Interface review of a minibinder against a Paenibacillus Rieske domain protein

The starting design is an 89-residue minibinder that sets two helices against a Rieske 2Fe-2S domain-containing protein from Paenibacillus, at a site made of loops and short stretches of strand. Every structure and outcome described here comes from computation, and none has been measured at the bench.

Target sequence: MREILLGSEQTFRNMPVEIDIENKKYWILKDSDLDSYRLVSRKCPHAGALVEMEYGEMVCPMHGWSFDLHSGTCLNIPTKGLTAYTIIVIEGMLFAQM

Starting design: PPSAGDGGGAVTPDVLDFFILVDNRLELADRRIRQASDPRLTAKQMEDIHLRIVAFVDENPRNAYVRDLARERQAELEALERRFRAANQ

Folding the sequences together gives this model.
């Protein structure tokens, strides 16, 4: 397990935030109820297309699978979801545990 | 040009992928109506579904299979729109 510095918490104010890590695309999500962060892959678990934000929903444009804004769980097939990683905050800096 | 009812070749992968997309978008809209989710975004989503179906039919004007599948989904969308209006009076 690696810790990857994402940046300052102050940089990530408008959730969800798009971020690239090692040339792969992710979102940083915040669960306001738990005051915690999560990193989710934007790769759709169905056919690998890039998940996009459409009308306030995370949706794969290929087959229309949609994902919960807080957990990344697939709303169509609840046993599926976007790959998720824990984010820890140390002295105002976000680190992904990948 | 062969009609969709006569030939299996009228259902290309693109046609199948499109109607899977539409069906999943209709299911999401239905869920949002039942949950009384953001009505402005729900209305925009239903309008987008409508426009996408119209565009796909226009791009496949001689494919009767596309026309029949679209007609069915348009009827489903109209039913969703009636429920949406009733829920948001």
């Amino acid at each position: 397990m690696r810790e990857i510095l994402l940046g300052s918490e102050q940089t990530f104010r408008n959730m969800p935030v798009e971020i690239d890590i090692e040339n792969k695309k992710y979102w940083i999500l915040k669960d306001s109820d738990l005051d915690s962060y999560r990193l989710v892959s934007r790769k759709c678990p169905h056919a690998g297309a890039l998940v996009e934000m459409e009308y306030g929903e995370m949706v794969c444009p290929m087959h229309g699978w949609s994902f919960d804004l807080h957990s990344g769980t697939c709303l169509n097939i609840p046993t599926k979801g976007l790959t998720a990683y824990t984010i820890i905050v140390i002295e105002g800096m976000l680190f992904a545990q990948m | 040009p062969p009609s969709a009812g006569d030939g299996g070749g009228a259902v290309t992968p693109d046609v199948l992928d499109f109607f899977i997309l539409v069906d999943n978008r209709l299911e999401l809209a239905d869920r949002r109506i039942r949950q009384a989710s953001d009505p402005r975004l729900t209305a925009k989503q239903m309008e987008d579904i409508h426009l996408r179906i119209v565009a796909f039919v226009d791009e496949n004007p001689r494919n009767a299979y596309v026309r029949d599948l679209a007609r069915e989904r348009q009827a489903e969308l109209e039913a969703l729109e009636r429920r949406f209006r009733a829920a948001n009076q």

On the binder's first helix, D17, I20 and L21 gather around the target's H63, with D17 hydrogen bonding to it. The binder's N24 hydrogen bonds to the backbone of that histidine and lies against the target's G64. Farther along the helix, R25 forms a salt bridge with the target's E54, while L28 and R32 meet the target's E57, R32 through another salt bridge. The second helix brings L41, K44 and D48 against the target's Y55, and D48 also hydrogen bonds to it.

Each mutant carries one mutation in the binder and is compared with the baseline, which begins as the starting design and is replaced whenever a mutant is predicted to improve on it.

Mutant 1. K44→E reverses the charge of a second-helix residue that lies against the target's Y55. The mutation is predicted to stabilize the complex, and the mutant becomes the baseline. The glutamate keeps the tyrosine contact, and others appear elsewhere: the binder's L28 reaches the target's S66, R31 reaches the target's L75, and Q45 joins the group around the target's Y55. Since the glutamate finds no new partner itself, the gain may come from a small adjustment in how both helices sit once the lysine is gone.

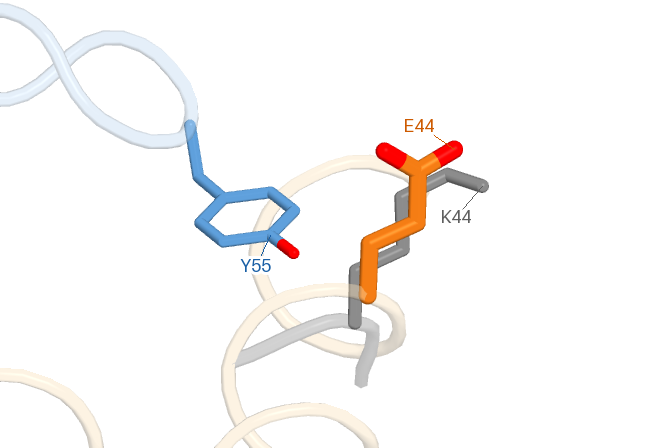
K44→E beside the target's Y55, with the old side chain in gray, the new one in orange and target residues in blue, as in all the close-ups. Only one of the repeated predictions is pictured each time, with dashes for its possible hydrogen bonds; a bond that most other predictions lack is treated as absent in the text.

Mutant 2. L21→I exchanges one hydrophobic side chain for its isomer, at a first-helix position touching the target's H63. This is expected to hurt badly, and the baseline keeps its leucine. The mutant cannot be placed reliably on the target, so it offers no contacts to interpret. Isoleucine branches closer to the backbone than leucine and is less at ease in a helix, which suggests that the fit against this loop depends on shape as well as hydrophobicity.

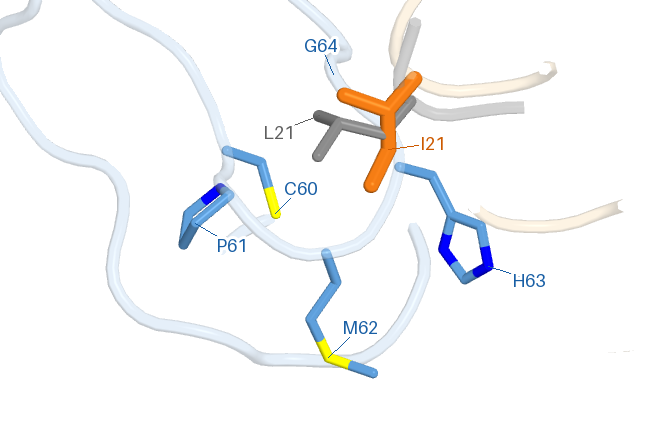
L21→I with the target's C60, P61, M62, H63 and G64.

Mutant 3. P1→G replaces the proline at the tip of the binder's N-terminal loop, which has no lasting contact with the target. Predicted binding is essentially unchanged, and the mutation is not kept. Glycine finds no partner either, as is reasonable for a free chain end. A hydrogen bond that the baseline makes from R31 to the backbone of the target's L75 disappears, apparently at little cost.

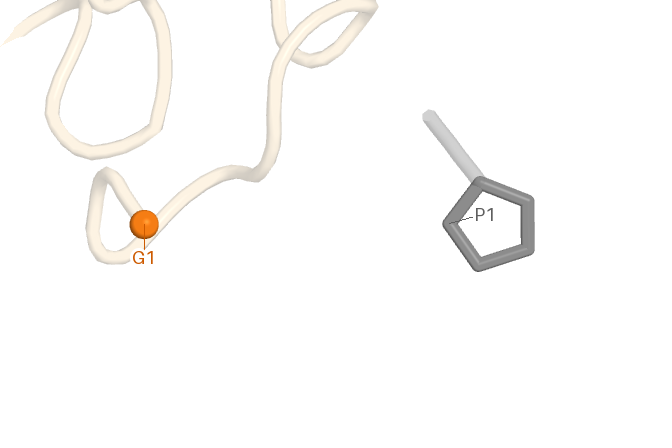
P1→G, with no target residue near enough to be drawn.

Mutant 4. Q45→E turns a second-helix amide resting on the target's Y55 into an acid of almost the same shape. The result is expected to be a much weaker binder, so Q45 stays. No dependable binding arrangement emerges, but charge is the likely culprit. The target carries E54 and E57 near its tyrosine, and the baseline already has E44 and D48 on this helix. Another carboxylate here could be repelled by its neighbors and costly to shield from water.

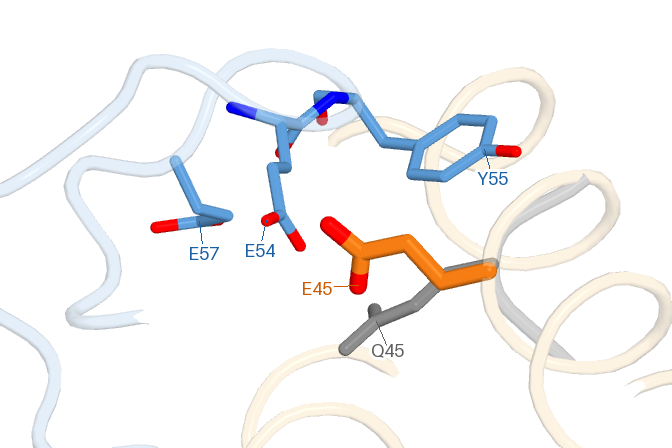
Q45→E with the target's E54, Y55 and E57.

Mutant 5. I20→T puts a smaller, hydroxyl-bearing side chain in place of a first-helix isoleucine that touches the target's H63. The mutation is predicted to destabilize the complex and is set aside. Threonine still meets the histidine, but farther along the helix L28 loses the target's S66 and R31 loses the target's L75. A more polar surface may hold the histidine ring less well and let the rest of the helix shift.

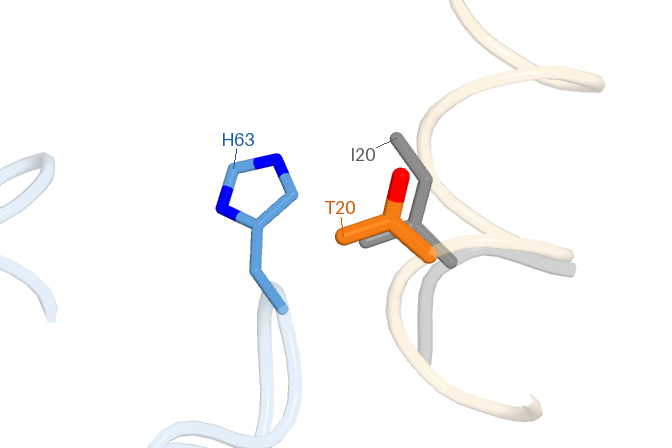
I20→T beside the target's H63.

Mutant 6. D48→I replaces a second-helix acid lying against the target's Y55 with a branched hydrocarbon. This is expected to hurt, and the baseline retains D48. Isoleucine touches both E54 and Y55 of the target, and the binder's L21 picks up the target's G64. However, N24 loses its contact with that glycine and a hydrogen bond it makes in the baseline to the target's N76, while L28 comes away from the target's E57. The local gain seems to be paid for by poorer seating of the first helix.

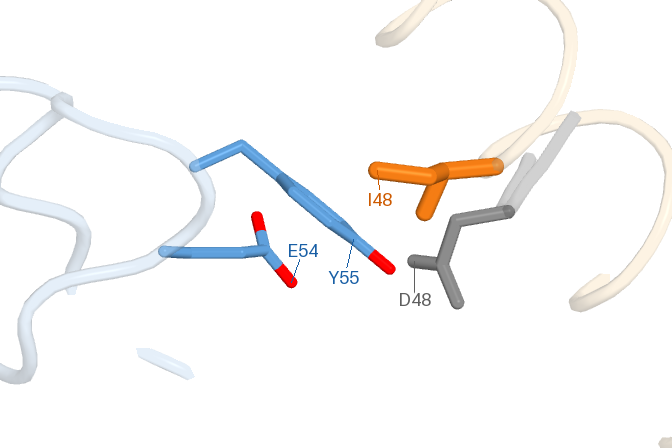
D48→I with the target's E54 and Y55.

Mutant 7. I20→V trims one carbon from the isoleucine beside the target's H63. The mutant is expected to bind about as well as the baseline, which stays in place. Valine maintains the histidine contact, and the only loss is the hydrogen bond from the binder's R31 to the backbone of the target's L75. Valine and threonine are close in size and branching, so comparison with mutant 5 suggests that nonpolar character matters more here than the full length of isoleucine.

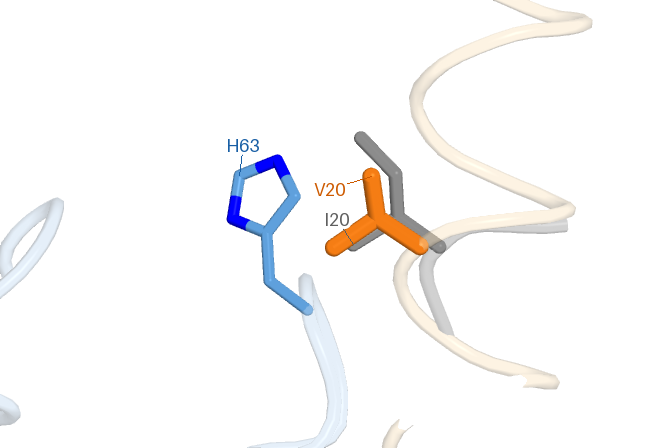
I20→V beside the target's H63.

Mutant 8. E44→Q removes the charge from the glutamate against the target's Y55 while preserving its length. The predicted effect is negligible, and E44 remains. Glutamine touches the tyrosine too, and the binder's R31 again gives up its backbone hydrogen bond to the target's L75. A negative charge therefore seems unnecessary at position 44. The benefit in mutant 1 more plausibly comes from replacing the long, positive lysine with a medium-length polar side chain.

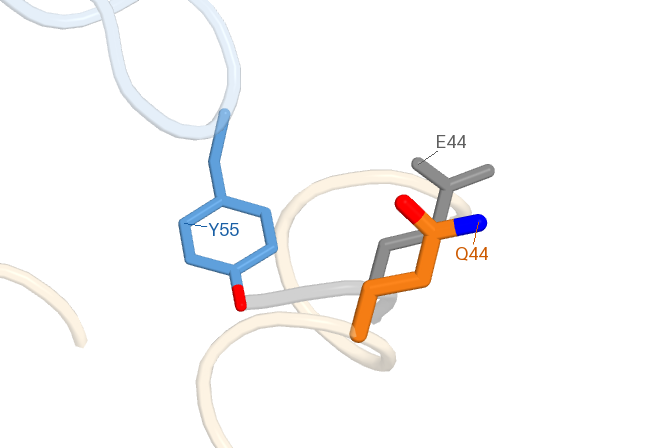
E44→Q beside the target's Y55.

Mutant 9. E44→F offers the target's Y55 an aromatic ring where the glutamate touches it. The mutation is predicted to destabilize the complex severely and is dropped. The binder no longer settles into a trustworthy position on the target. Although aromatic rings often pair well, this position may lack the room or the angle for a bulky, rigid group, or it may need a side chain that is comfortable in water.

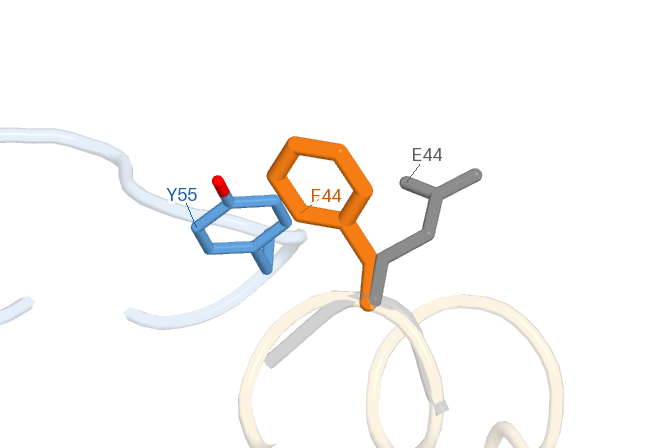
E44→F beside the target's Y55.

Mutant 10. N24→E lengthens and charges a first-helix residue that hydrogen bonds to the target's N76 and H63 backbone and lies against the target's G64. A far weaker binder is expected, and the asparagine is retained. The prediction gives no reliable placement for this mutant. Asparagine can both donate and accept hydrogen bonds, whereas a charged glutamate can only accept them. Losing the donor and adding length so close to the target's backbone probably spoils a precise fit.

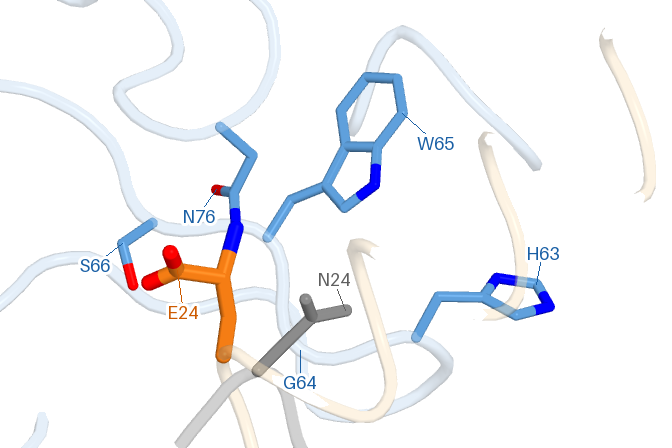
N24→E with the target's H63, G64, W65, S66 and N76.

Mutant 11. I53→Q makes a polar residue of a second-helix isoleucine that has no persistent contact with the target. It is expected to help, and the new baseline carries Q53 along with E44. The glutamine makes no steady target contact either, and the hydrogen bond from the binder's R31 to the backbone of the target's L75 is lost. The contacts do not explain the improvement. An effect on the binder's own helix packing is possible but unconfirmed.

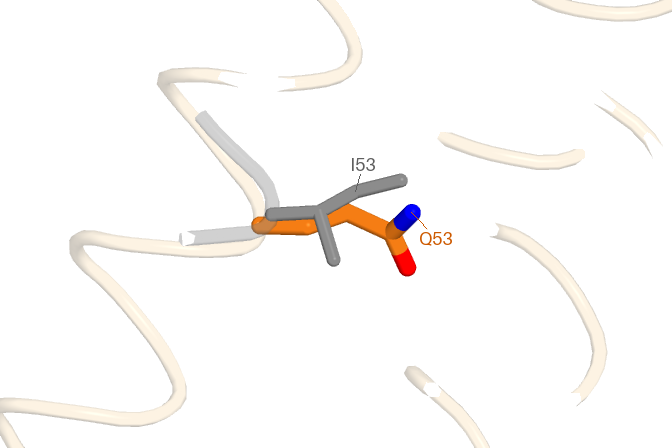
I53→Q, with no target residue within drawing range.

Mutant 12. R31→M substitutes a flexible, uncharged chain for the first-helix arginine resting against the target's L75. Predicted binding falls sharply, so R31 stays. Methionine only grazes the leucine. The binder's N24 loses the target's G64 and L28 loses the target's E57 and S66, while L21 gains the target's P61 and M62. This pattern suggests that the helix shifts when it lacks the arginine's reach or its charge, which would suit an acidic target surface.

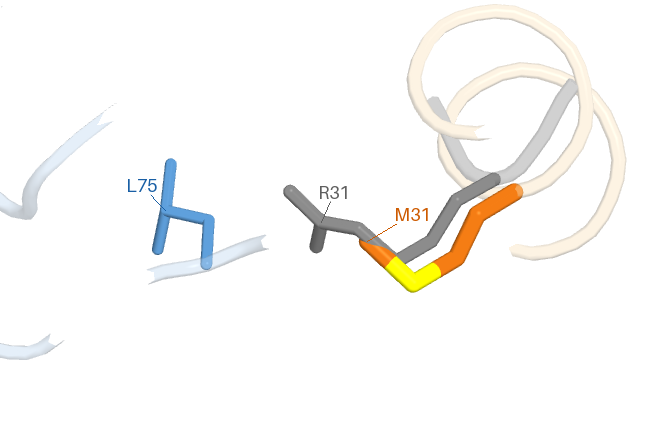
R31→M beside the target's L75.

Mutant 13. D17→E extends the first-helix acid that touches and hydrogen bonds to the target's H63. The modelled complex is about as stable as before, and the baseline keeps D17. Glutamate still lies against the histidine but no longer hydrogen bonds to it. That bond appears dispensable, at least while an acidic side chain remains in contact.

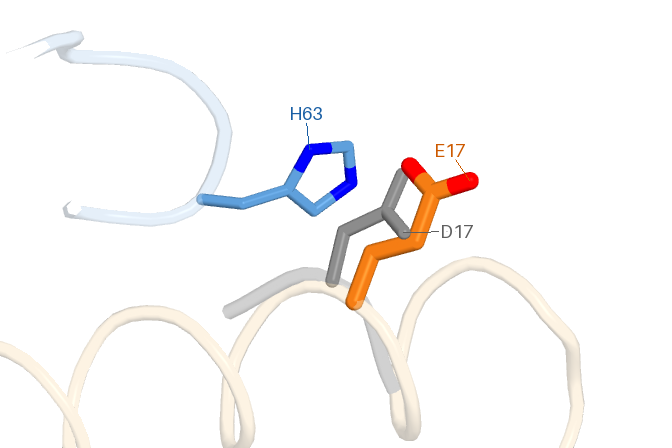
D17→E beside the target's H63.

Mutant 14. E44→A cuts the side chain against the target's Y55 down to a methyl group. The mutant is expected to be a weaker binder and is not adopted. Alanine still touches the tyrosine, though presumably over less of its surface. Taken with the lysine, glutamine and phenylalanine results, this points to a position that prefers a medium-length polar side chain, either neutral or acidic.

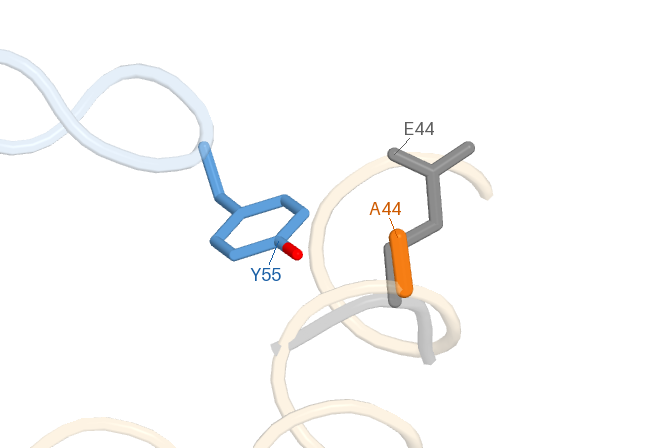
E44→A beside the target's Y55.

Mutant 15. E27→T shortens a first-helix residue that only brushes the target's N76. The mutation is expected to do substantial harm, and E27 is kept. Threonine has no steady contact with the target, but losing so faint a touch hardly accounts for the size of the effect. Threonine is a poorer helix former, and the glutamate may also support the binder's R31 one turn away, so an indirect cause is plausible.

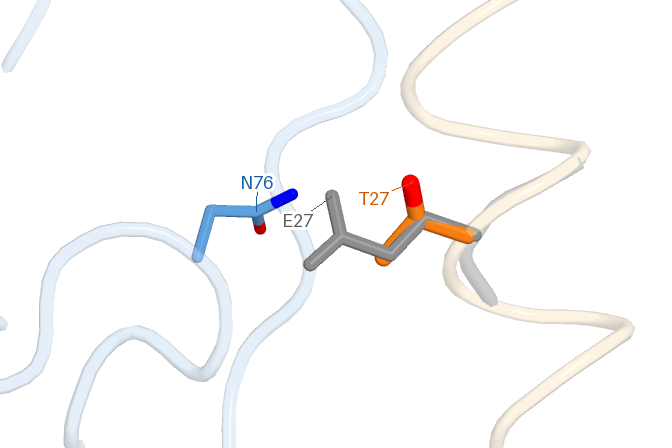
E27→T beside the target's N76.

Mutant 16. R31→I places a short, branched hydrophobe where the arginine meets the target's L75. This is predicted to be strongly destabilizing, and the baseline is unchanged. No convincing bound arrangement is found. With methionine also faring poorly, a hydrophobic partner for the leucine seems insufficient. Both replacements give up arginine's length and positive charge, and these mutants cannot tell which matters more.

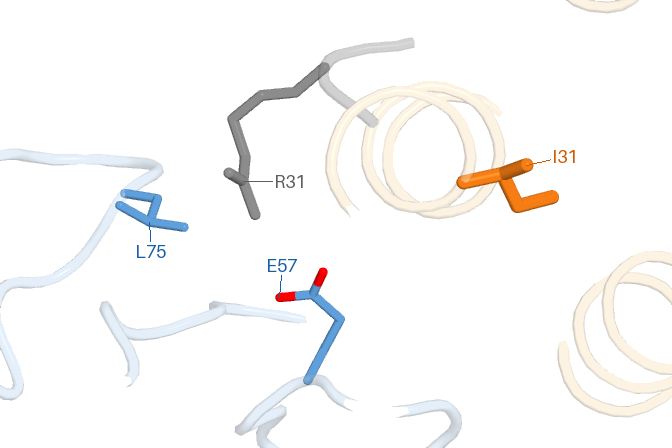
R31→I with the target's E57 and L75.

Mutant 17. Q45→F brings an aromatic ring to the second-helix position where glutamine touches the target's Y55. The mutant is expected to be a stronger binder and becomes the baseline. Phenylalanine keeps the same partner, with no contacts gained or lost elsewhere. Its broad, uncharged face probably covers the tyrosine better, consistent with the poor result for glutamate here. The contrast with E44→F suggests how much a ring's value depends on where it projects from the helix.

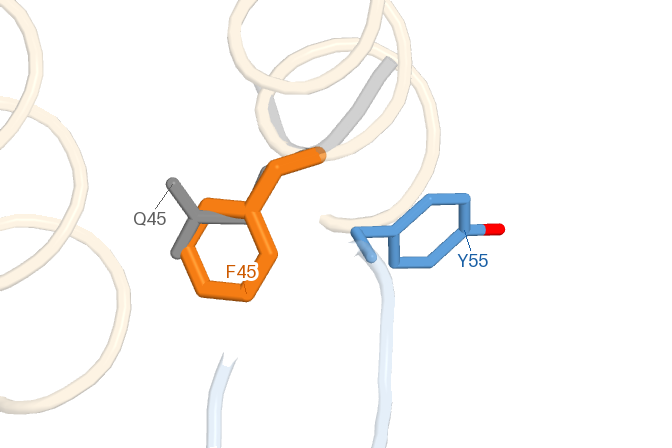
Q45→F beside the target's Y55.

The best design overall is mutant 17, which combines K44→E, I53→Q and Q45→F. It is predicted to bind far better than the starting design, and its interface is modelled with confidence.

Final design: PPSAGDGGGAVTPDVLDFFILVDNRLELADRRIRQASDPRLTAEFMEDIHLRQVAFVDENPRNAYVRDLARERQAELEALERRFRAANQ

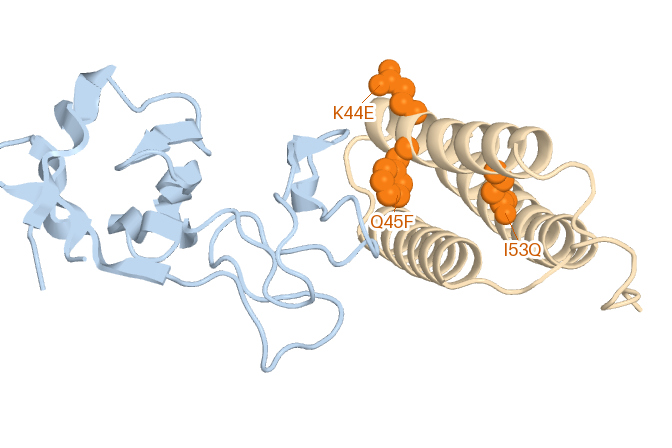
The whole final complex, with the target in pale blue, the binder in pale orange and the side chains that differ from the start as orange spheres.

The predictions favor a binder that holds the target's H63 loop with one helix and its Y55 with the other. Around the histidine, they favor leucine at binder position 21, a nonpolar isoleucine or valine at 20, and asparagine at 24 to hydrogen bond with the target's H63 backbone and N76. Either acid serves at 17. Farther along that helix, they favor keeping E27 and R31 near the target's N76 and L75.

Around the target's Y55, the preferred binder side chains are phenylalanine at 45, glutamate or glutamine at 44, and aspartate over isoleucine at 48, even though D48 ends up close to the like charge of the target's E54. Glutamine is favored at binder position 53, outside the interface. In the final model, the binder's R25 and R52 form salt bridges with the target's E54 and R32 with its E57, L28 lies against the target's E57 and S66, and L41 meets its Y55. These binder positions remain untested by mutation.

The predictions argue most strongly against glutamate at binder positions 24 and 45, isoleucine at 21, threonine at 27, methionine or isoleucine at 31, and phenylalanine at 44. They also disfavor threonine at 20 and alanine or lysine at 44. Overall, they favor closely fitted side chains at the target's histidine loop, a well-placed ring at its tyrosine, and caution with mutations that look conservative.